# Shaping a nanobody against an eL8-family protein

The starting design is a nanobody of 125 residues: QVQLVESGGGLVQAGGSLRLSCAASGFTIRDYIMAWFRRAPGKEREFVAAILAAAGITYYADSVKGRFTISRDHAKNTVSLQMNSLRPEDTAVYYCAAFRLYDLDDDDGFDFLYWGQGTRVTVSA

Its target is a ribosomal protein eL8/eL30/eS12/Gadd45 domain-containing protein from Lactobacillaceae: MTNQEKAQQLLGLVRRAGQLTTGEQFTLASIRDRSAKLVILANDASDNTLKQFRDKTASYQISLDETFTKADLSAAIGMKRTVVAIKDAGFADKLKALLS

Predicted structure:
């Protein structure tokens, strides 16, 4: 199993463990209050969305990952999403290690 | 017919140990993420531990790290939770759960595919 496949399975668990924030507005709020420990942004999002989340995570010093397409991210979590945030630091650290 | 059956719950004094077991039938655990959740009286169900059964990769809630160990046995089609250094706040009904990656083209996209009925753990002071 590849590290990317392991990360997809881990994302499914993160959602089921209640540690996933989904949706653009909720994810932006979690960046601003720093409860987001890792943001995963689909690499095929619109240029405006990419710029928005790149700028916001950099400004608040939140880790950002762009490894997945929307299709792969959506399959991993069982819902159609362009961006999500990981709330739990332990899960975030494991995801960062798999995706580096 | 799919079934998850938990066992091993009981009464134990603080500092003690228990080992929970979850026997799966009707499917092979290899294709699943196997997890333990718990519900304390008056609280929401919370994540405890999980194992990616094929790869053997484990994850733990911060509250149980270093005290609890999840493991699986493919031959017996079981997952286990070794609980050491138990505390009164670990008192809960413990549930076994199984799920895999959601297929967007399929109508089985619930949060967890299967749940057990739970086993009660009581940790006395």
């Amino acid at each position: 199993m590849t590290n990317q496949e392991k990360a997809q399975q881990l994302l499914g668990l993160v959602r089921r463990a209640g540690q996933l924030t989904t949706g653009e507005q909720f994810t932006l709020a979690s960046i601003r209050d720093r409860s987001a420990k890792l943001v995963i942004l689909a690499n095929d999002a619109s240029d405006n969305t990419l710029k928005q989340f790149r700028d916001k995570t950099a400004s608040y010093q939140i880790s950002l990952d762009e490894t997945f397409t929307k299709a792969d991210l959506s399959a991993a979590i069982g819902m159609k999403r362009t961006v999500v945030a990981i709330k739990d630091a332990g899960f975030a650290d494991k995801l960062k290690a798999l995706l580096s | 017919q799919v079934q998850l059956v938990e066992s091993g719950g009981g009464l134990v004094q603080a500092g003690g140990s228990l080992r929970l077991s979850c026997a799966a039938s009707g499917f092979t655990i290899r294709d699943y993420i196997m997890a333990w959740f718990r519900r304390a009286p008056g609280k929401e169900r919370e994540f405890v531990a999980a194992i990616l059964a094929a790869a053997g990769i484990t994850y733990y809630a911060d509250s149980v790290k270093g005290r609890f160990t999840i493991s699986r046995d493919h031959a017996k089609n079981t997952v286990s939770l070794q609980m050491n250094s138990l505390r009164p706040e670990d008192t809960a009904v413990y549930y076994c759960a199984a799920f895999r990656l959601y297929d967007l083209d399929d109508d089985d996209g619930f949060d967890f595919l299967y749940w057990g009925q739970g086993t009660r753990v009581t940790v006395s002071a």

All structures and outcomes here come from computation, not experiment. Numbering runs sequentially along each chain, without an antibody scheme.

The nanobody sits on a mostly helical surface. Its Ile33, Phe47, Ala50, Tyr59 and Phe99 surround the target's Leu13, while framework Phe37 meets target Ala17. To one side, CDR2 reaches target Lys6 and Gln9. To the other, CDR3 lies along the target's stretch from Ser74 to Gly78.

## I33K, L104Q and D111E

Does the I33K, L104Q, D111E variant weaken or strengthen the association? It is predicted to weaken it greatly.

Binder Ile33 had rested on target Gln9 and Leu13, Leu104 on Ser74, Ala75 and Gly78, and Asp111 had grazed Arg16. The variant cannot be placed reliably. A charge beside Leu13 may be costly, but this trial cannot single it out.

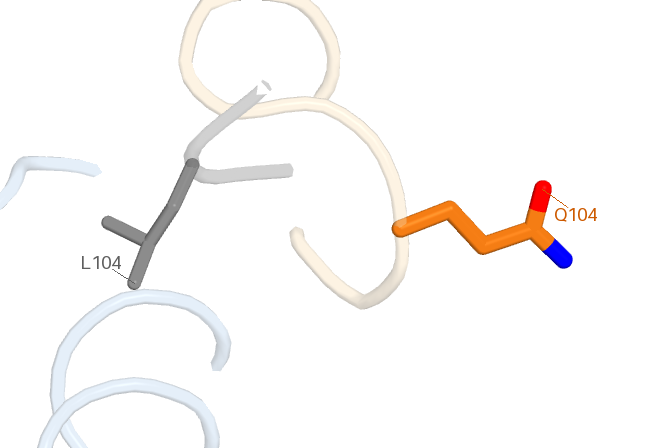
L104Q, with the old binder laid onto the new pose; old side chains are gray, new ones orange and target residues, wherever drawn, blue. Dashes in these pictures mark polar contacts in a single prediction; the discussion ignores those that don't recur across predictions.

## Y59F, Y102W and L104Q

Do Y59F, Y102W and L104Q hurt or help? They hurt predicted binding.

Binder Phe59 keeps the tyrosine's contacts with target Leu10, Leu13, Phe91 and Lys94. However, Trp102 and Gln104 lose their predecessors' hold around target Gly78, which seems the likelier cause.

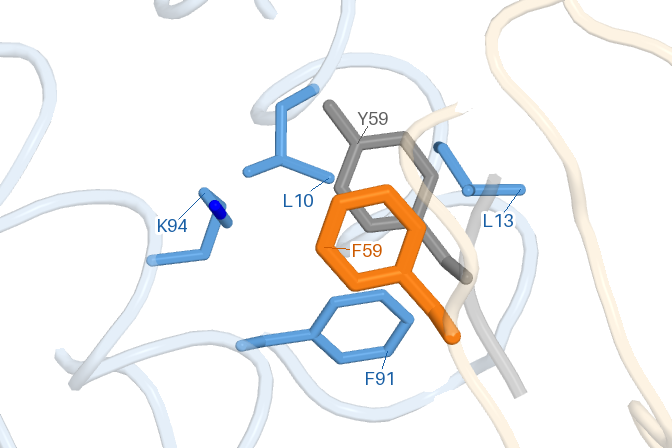
Y59F beside target Leu10, Leu13, Phe91 and Lys94.

## L101V and D103G

How do L101V and D103G affect the favourability of binding? It goes up in the model, and both are carried forward.

Binder Val101 touches target Gln9 and Ala76 just as leucine did, and position 103 has no lasting contact before or after. The contacts do not explain the gain, though glycine may let the loop settle more easily.

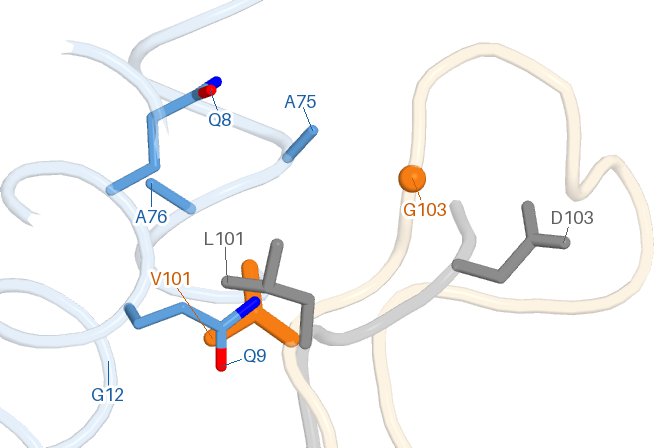
L101V and D103G with target Gln8, Gln9, Gly12, Ala75 and Ala76.

## A50F, L52F and L104V

Is the A50F, L52F, L104V variant predicted to bind more strongly? No, it appears to bind far more weakly than the best design so far.

Binder Ala50, Leu52 and Leu104 had touched target Leu13, Gln9 and Asp72, respectively. Now no dependable arrangement emerges, perhaps because two added rings crowd the centre of the interface.

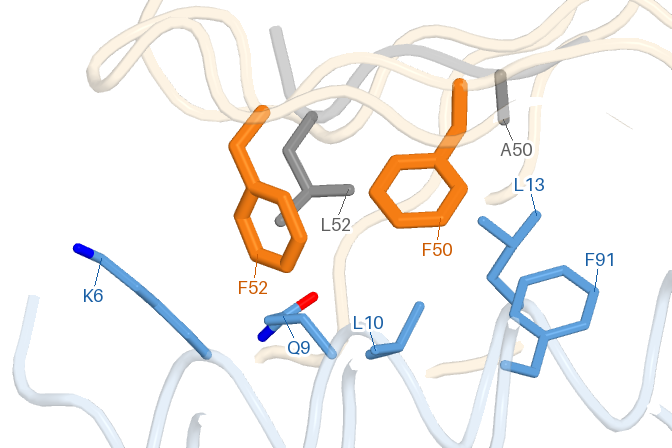
A50F and L52F with target Lys6, Gln9, Leu10, Leu13 and Phe91.

## A50M and F99N

What should A50M and F99N do to target engagement? The prediction is much weaker engagement.

Binder Ala50 and Phe99 both lay against target Leu13, with the ring also covering Gly12 and Arg16. The variant finds no convincing fit. Methionine may be too long, asparagine too small and polar, or both.

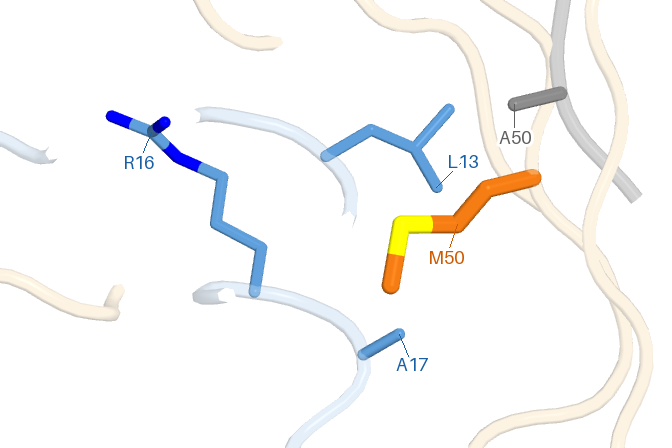
A50M near target Leu13, Arg16 and Ala17.

## A55E, I57D and D106Y

Would adopting A55E, I57D and D106Y improve on the best design so far? Yes, it is a predicted improvement, and all three are kept.

Binder positions 55 and 106 had no stable partners. Now Glu55 hydrogen-bonds to the backbone of target Met1 and forms a salt bridge with Lys6. Binder Asp57 also pairs with that lysine, where isoleucine had only leaned on it. Across the interface, Tyr106 rests on target Ala75 and Gly78 and hydrogen-bonds to the Ala75 backbone. Either edge may supply the gain.

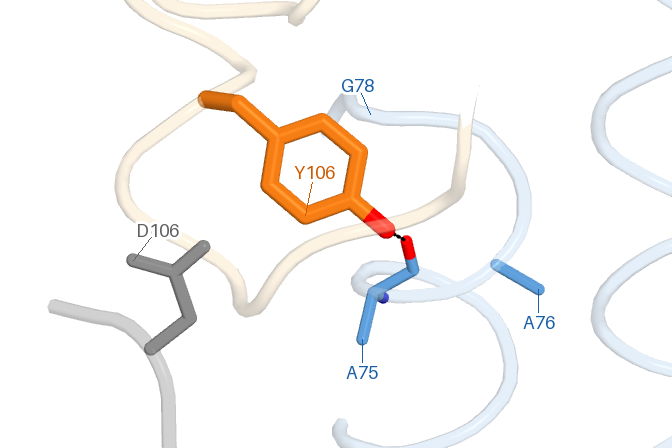
D106Y with target Ala75, Ala76 and Gly78, the old binder laid onto the new pose.

## I33E, Y59R and D107N

Do I33E, Y59R and D107N weaken or strengthen the association? They sharply weaken it in the model.

Binder Ile33 and Tyr59 had flanked target Leu13, while Asp107 only brushed Gly78. No trustworthy complex results, plausibly because two charges arrive at a hydrophobic patch.

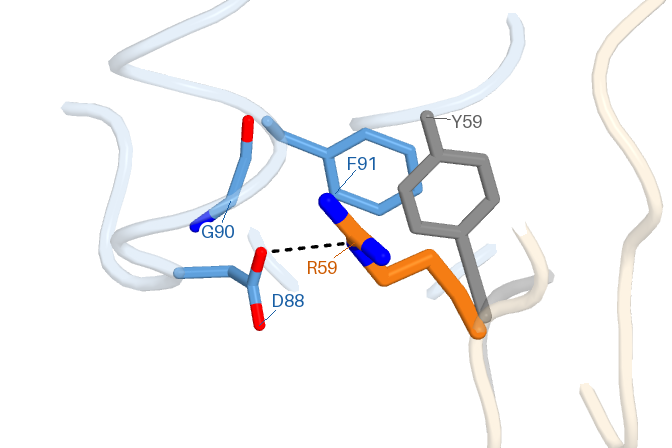
Y59R with target Asp88, Gly90 and Phe91, the old binder laid onto the new pose.

## V101M, L104F and D107Q

Do V101M, L104F and D107Q hurt or help? They hurt computed binding.

Binder Met101 keeps target Gln9 but trades Ala76 for Met1. Position 104 moves from target Ser74 to Glu5, and position 107 loses its faint touch on Gly78. CDR3 seems to be drawn away from the stretch it had covered.

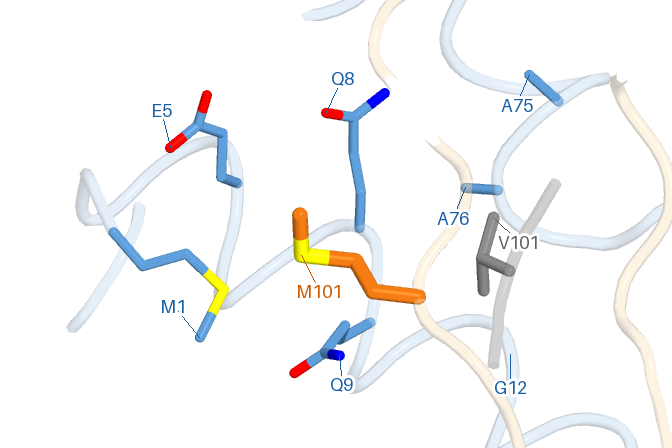
V101M amid target residues including Met1, Gln9 and Ala76.

## I33T, E55Y and T58Q

How does the favourability of binding respond to I33T, E55Y and T58Q? It is predicted to go down.

Binder Thr33 loses target Gln9 and Leu13, and position 58 stays unengaged. Tyr55 touches target Lys6 but lacks glutamate's salt bridge and its hydrogen bond to Met1. Binder Asp57 loses its bridge too, so both lost packing and lost charge pairing may matter.

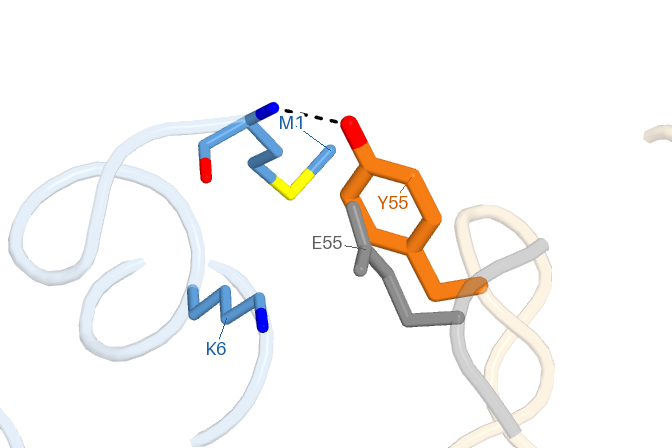
E55Y beside target Met1 and Lys6.

## A50Y, T58Q and L113Q

Is the A50Y, T58Q, L113Q variant expected to bind more strongly? No, its predicted binding is far weaker.

Its position on the target is uncertain. Binder Thr58 had no regular partner and Leu113 only skimmed target Arg16, so suspicion falls on Tyr50 crowding target Leu13. That fits the phenylalanine and methionine results, although position 50 never changes alone.

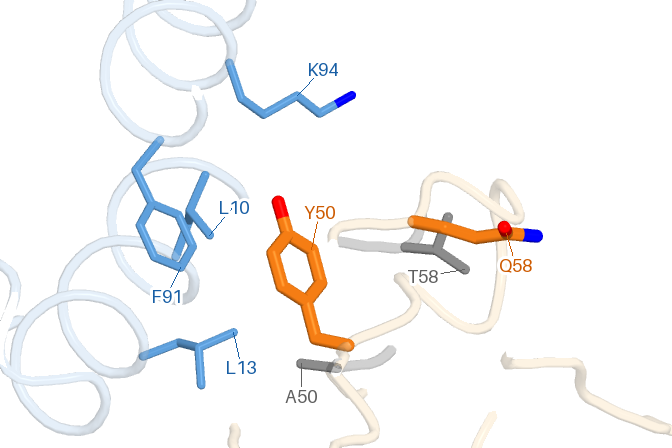
A50Y and T58Q with target Leu10, Leu13, Phe91 and Lys94.

## L52W, F99Y and Y106N

What follows for engagement from L52W, F99Y and Y106N? Much weaker engagement is predicted.

Binder Leu52 had only grazed target Lys6 and Gln9, whereas Trp52 hydrogen-bonds to Gln9 and reaches as far as Lys94 and Leu98. But the nanobody shifts: its Ala50 leaves target Leu13, and its Glu55 loses the salt bridge. Tyr99 exchanges target Arg16 for Gln9, and Asn106 lets go of target Ala75 and Gly78. The new contacts apparently cannot repay these losses.

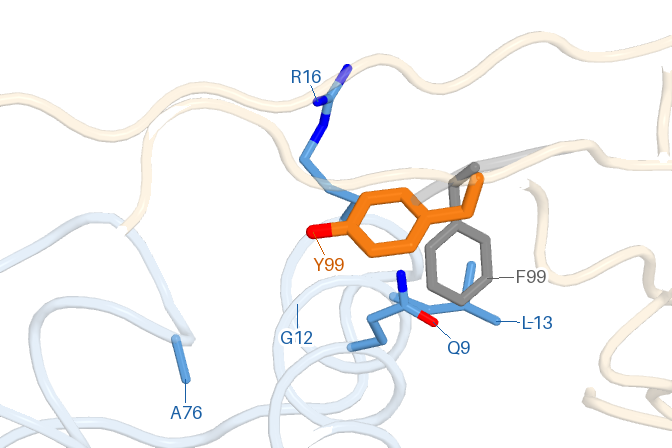
F99Y with target Gln9, Gly12, Leu13, Arg16 and Ala76, the old binder laid onto the new pose.

## I33Y and L52Q

Would I33Y and L52Q improve our binder? No, they are a predicted setback.

Binder Tyr33 retains target Gln9 and Leu13, while Gln52 loses leucine's light contacts. Nearby, Glu55 loses its hydrogen bond to target Met1 and Asp57 its bridge to target Lys6, suggesting that CDR2 is disturbed.

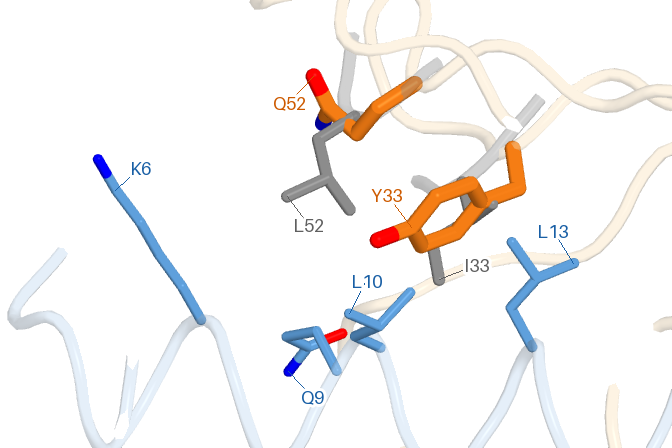
I33Y and L52Q with target Lys6, Gln9, Leu10 and Leu13.

## V101Y, F112Y and L113G

Do V101Y, F112Y and L113G weaken or strengthen the association? They strengthen the modelled association and join the best design so far.

Where valine touched target Gln9 and Ala76, binder Tyr101 covers Gln8, Ala75 and Ala76 and hydrogen-bonds to Gln8. Neither Tyr112 nor Gly113 holds the target. Binder Tyr102 gains a hydrogen bond to target Arg16, possibly using room freed by Leu113. These gains seem to outweigh some packing lost by binder Tyr59 and Phe99.

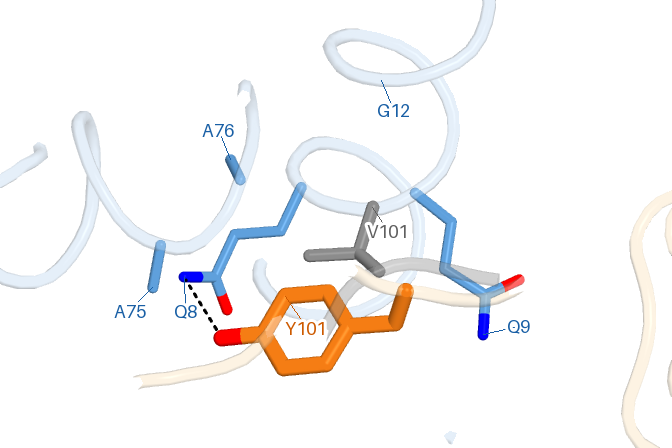
V101Y with target Gln8, Gln9, Gly12, Ala75 and Ala76.

## I33T, T58Q and G103L

Do I33T, T58Q and G103L hurt or help? They are predicted to hurt binding.

Binder Gly103 by now shares a backbone hydrogen bond with target Ala75. Leucine loses it, perhaps because its backbone is less flexible. Thr33 hydrogen-bonds to target Gln9 but leaves Leu13, and Gln58 drops a marginal contact with target Lys94. The binder's Asp57 salt bridge and Tyr101 hydrogen bond also disappear.

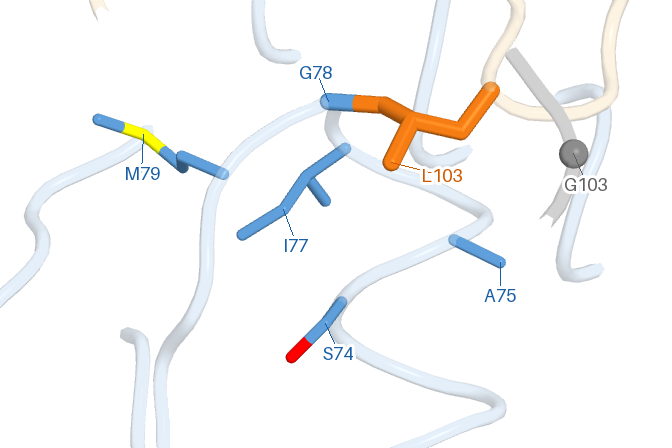
G103L with target Ser74, Ala75, Ile77, Gly78 and Met79.

## D57L, D108S and D111R

How do D57L, D108S and D111R affect the favourability of binding? It falls steeply in the prediction.

Binder Asp57 and Asp111 had formed salt bridges with target Lys6 and Arg16, and Asp108 had touched Met79. None of the replacements keeps a contact, and binder Glu55 loses its bridge as well. Removing acids opposite basic residues is probably costly, and Arg111 may add repulsion.

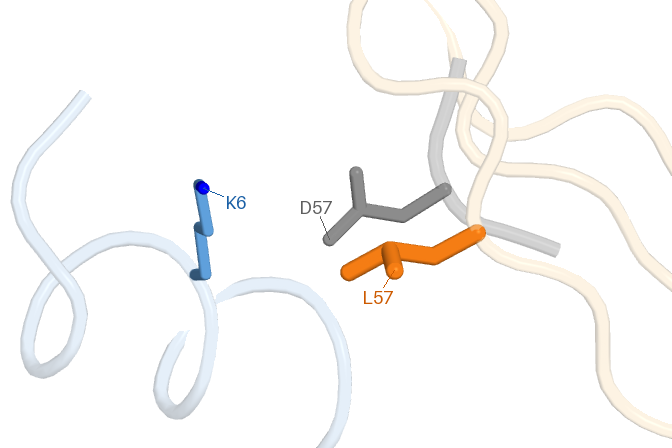
D57L beside target Lys6.

## R100L, Y101R and L104F

Is the R100L, Y101R, L104F variant predicted to bind more strongly? No, it appears to bind far more weakly.

Binder position 100 loses its backbone hydrogen bond to target Arg16. Arg101 abandons target Gln8, Ala75 and Ala76 and pairs with Glu5, while Phe104 moves from target Ala75 to Arg15, Arg16, Ile77 and Gly78. Binder Tyr102 loses its hydrogen bond too. The rearranged loop seems to sacrifice more than its new salt bridge returns.

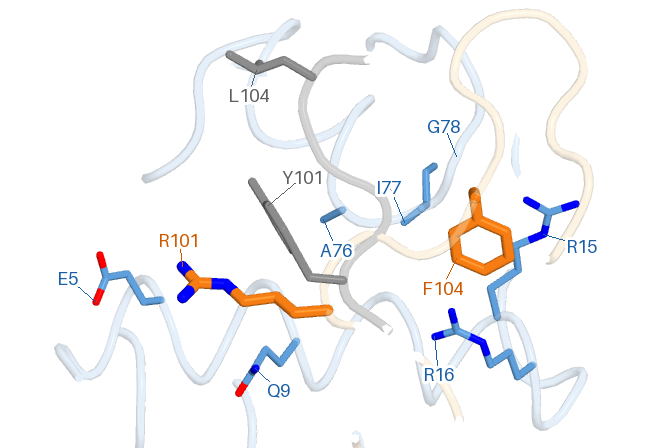
L104F and Y101R with target residues including Glu5, Arg15 and Arg16, the old binder laid onto the new pose.

## What this target wants

The best design overall carries A55E, I57D, L101Y, D103G, D106Y, F112Y and L113G: QVQLVESGGGLVQAGGSLRLSCAASGFTIRDYIMAWFRRAPGKEREFVAAILAAEGDTYYADSVKGRFTISRDHAKNTVSLQMNSLRPEDTAVYYCAAFRYYGLDYDDGFDYGYWGQGTRVTVSA

It is predicted to bind far better than the starting design, with moderate confidence in its modelled interface.

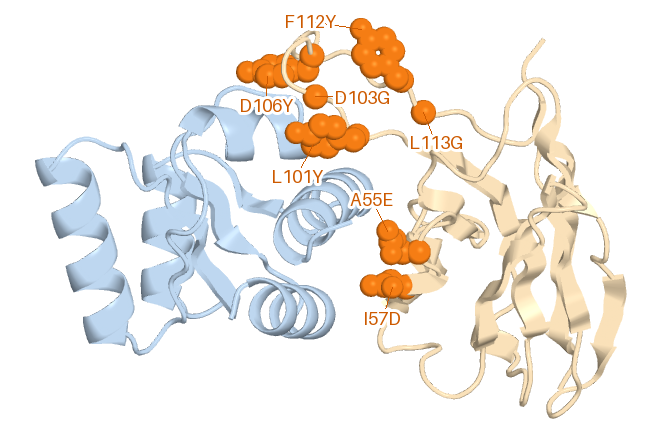
The final complex, target pale blue and binder pale orange, with side chains that differ from the start as orange spheres.

The predictions favour a hydrophobic centre around target Leu13 and Ala17: isoleucine at binder position 33, a small alanine at 50, and aromatic rings at 37, 47, 59 and 99. At the edges they favour acids, with binder Glu55 and Asp57 facing target Lys6, and Asp111 facing target Arg16.

In CDR3, they favour tyrosines at 101, 102 and 106, which both pack and hydrogen-bond, and glycine at 103, whose backbone meets target Ala75.

Because the substitutions come in groups, each preference is an inference. Taken together, the predictions argue against charges beside target Leu13, bulk at binder positions 50 and 52, removal of the paired acids, and substitutions that pull CDR3 away from target Ala75 and its neighbours.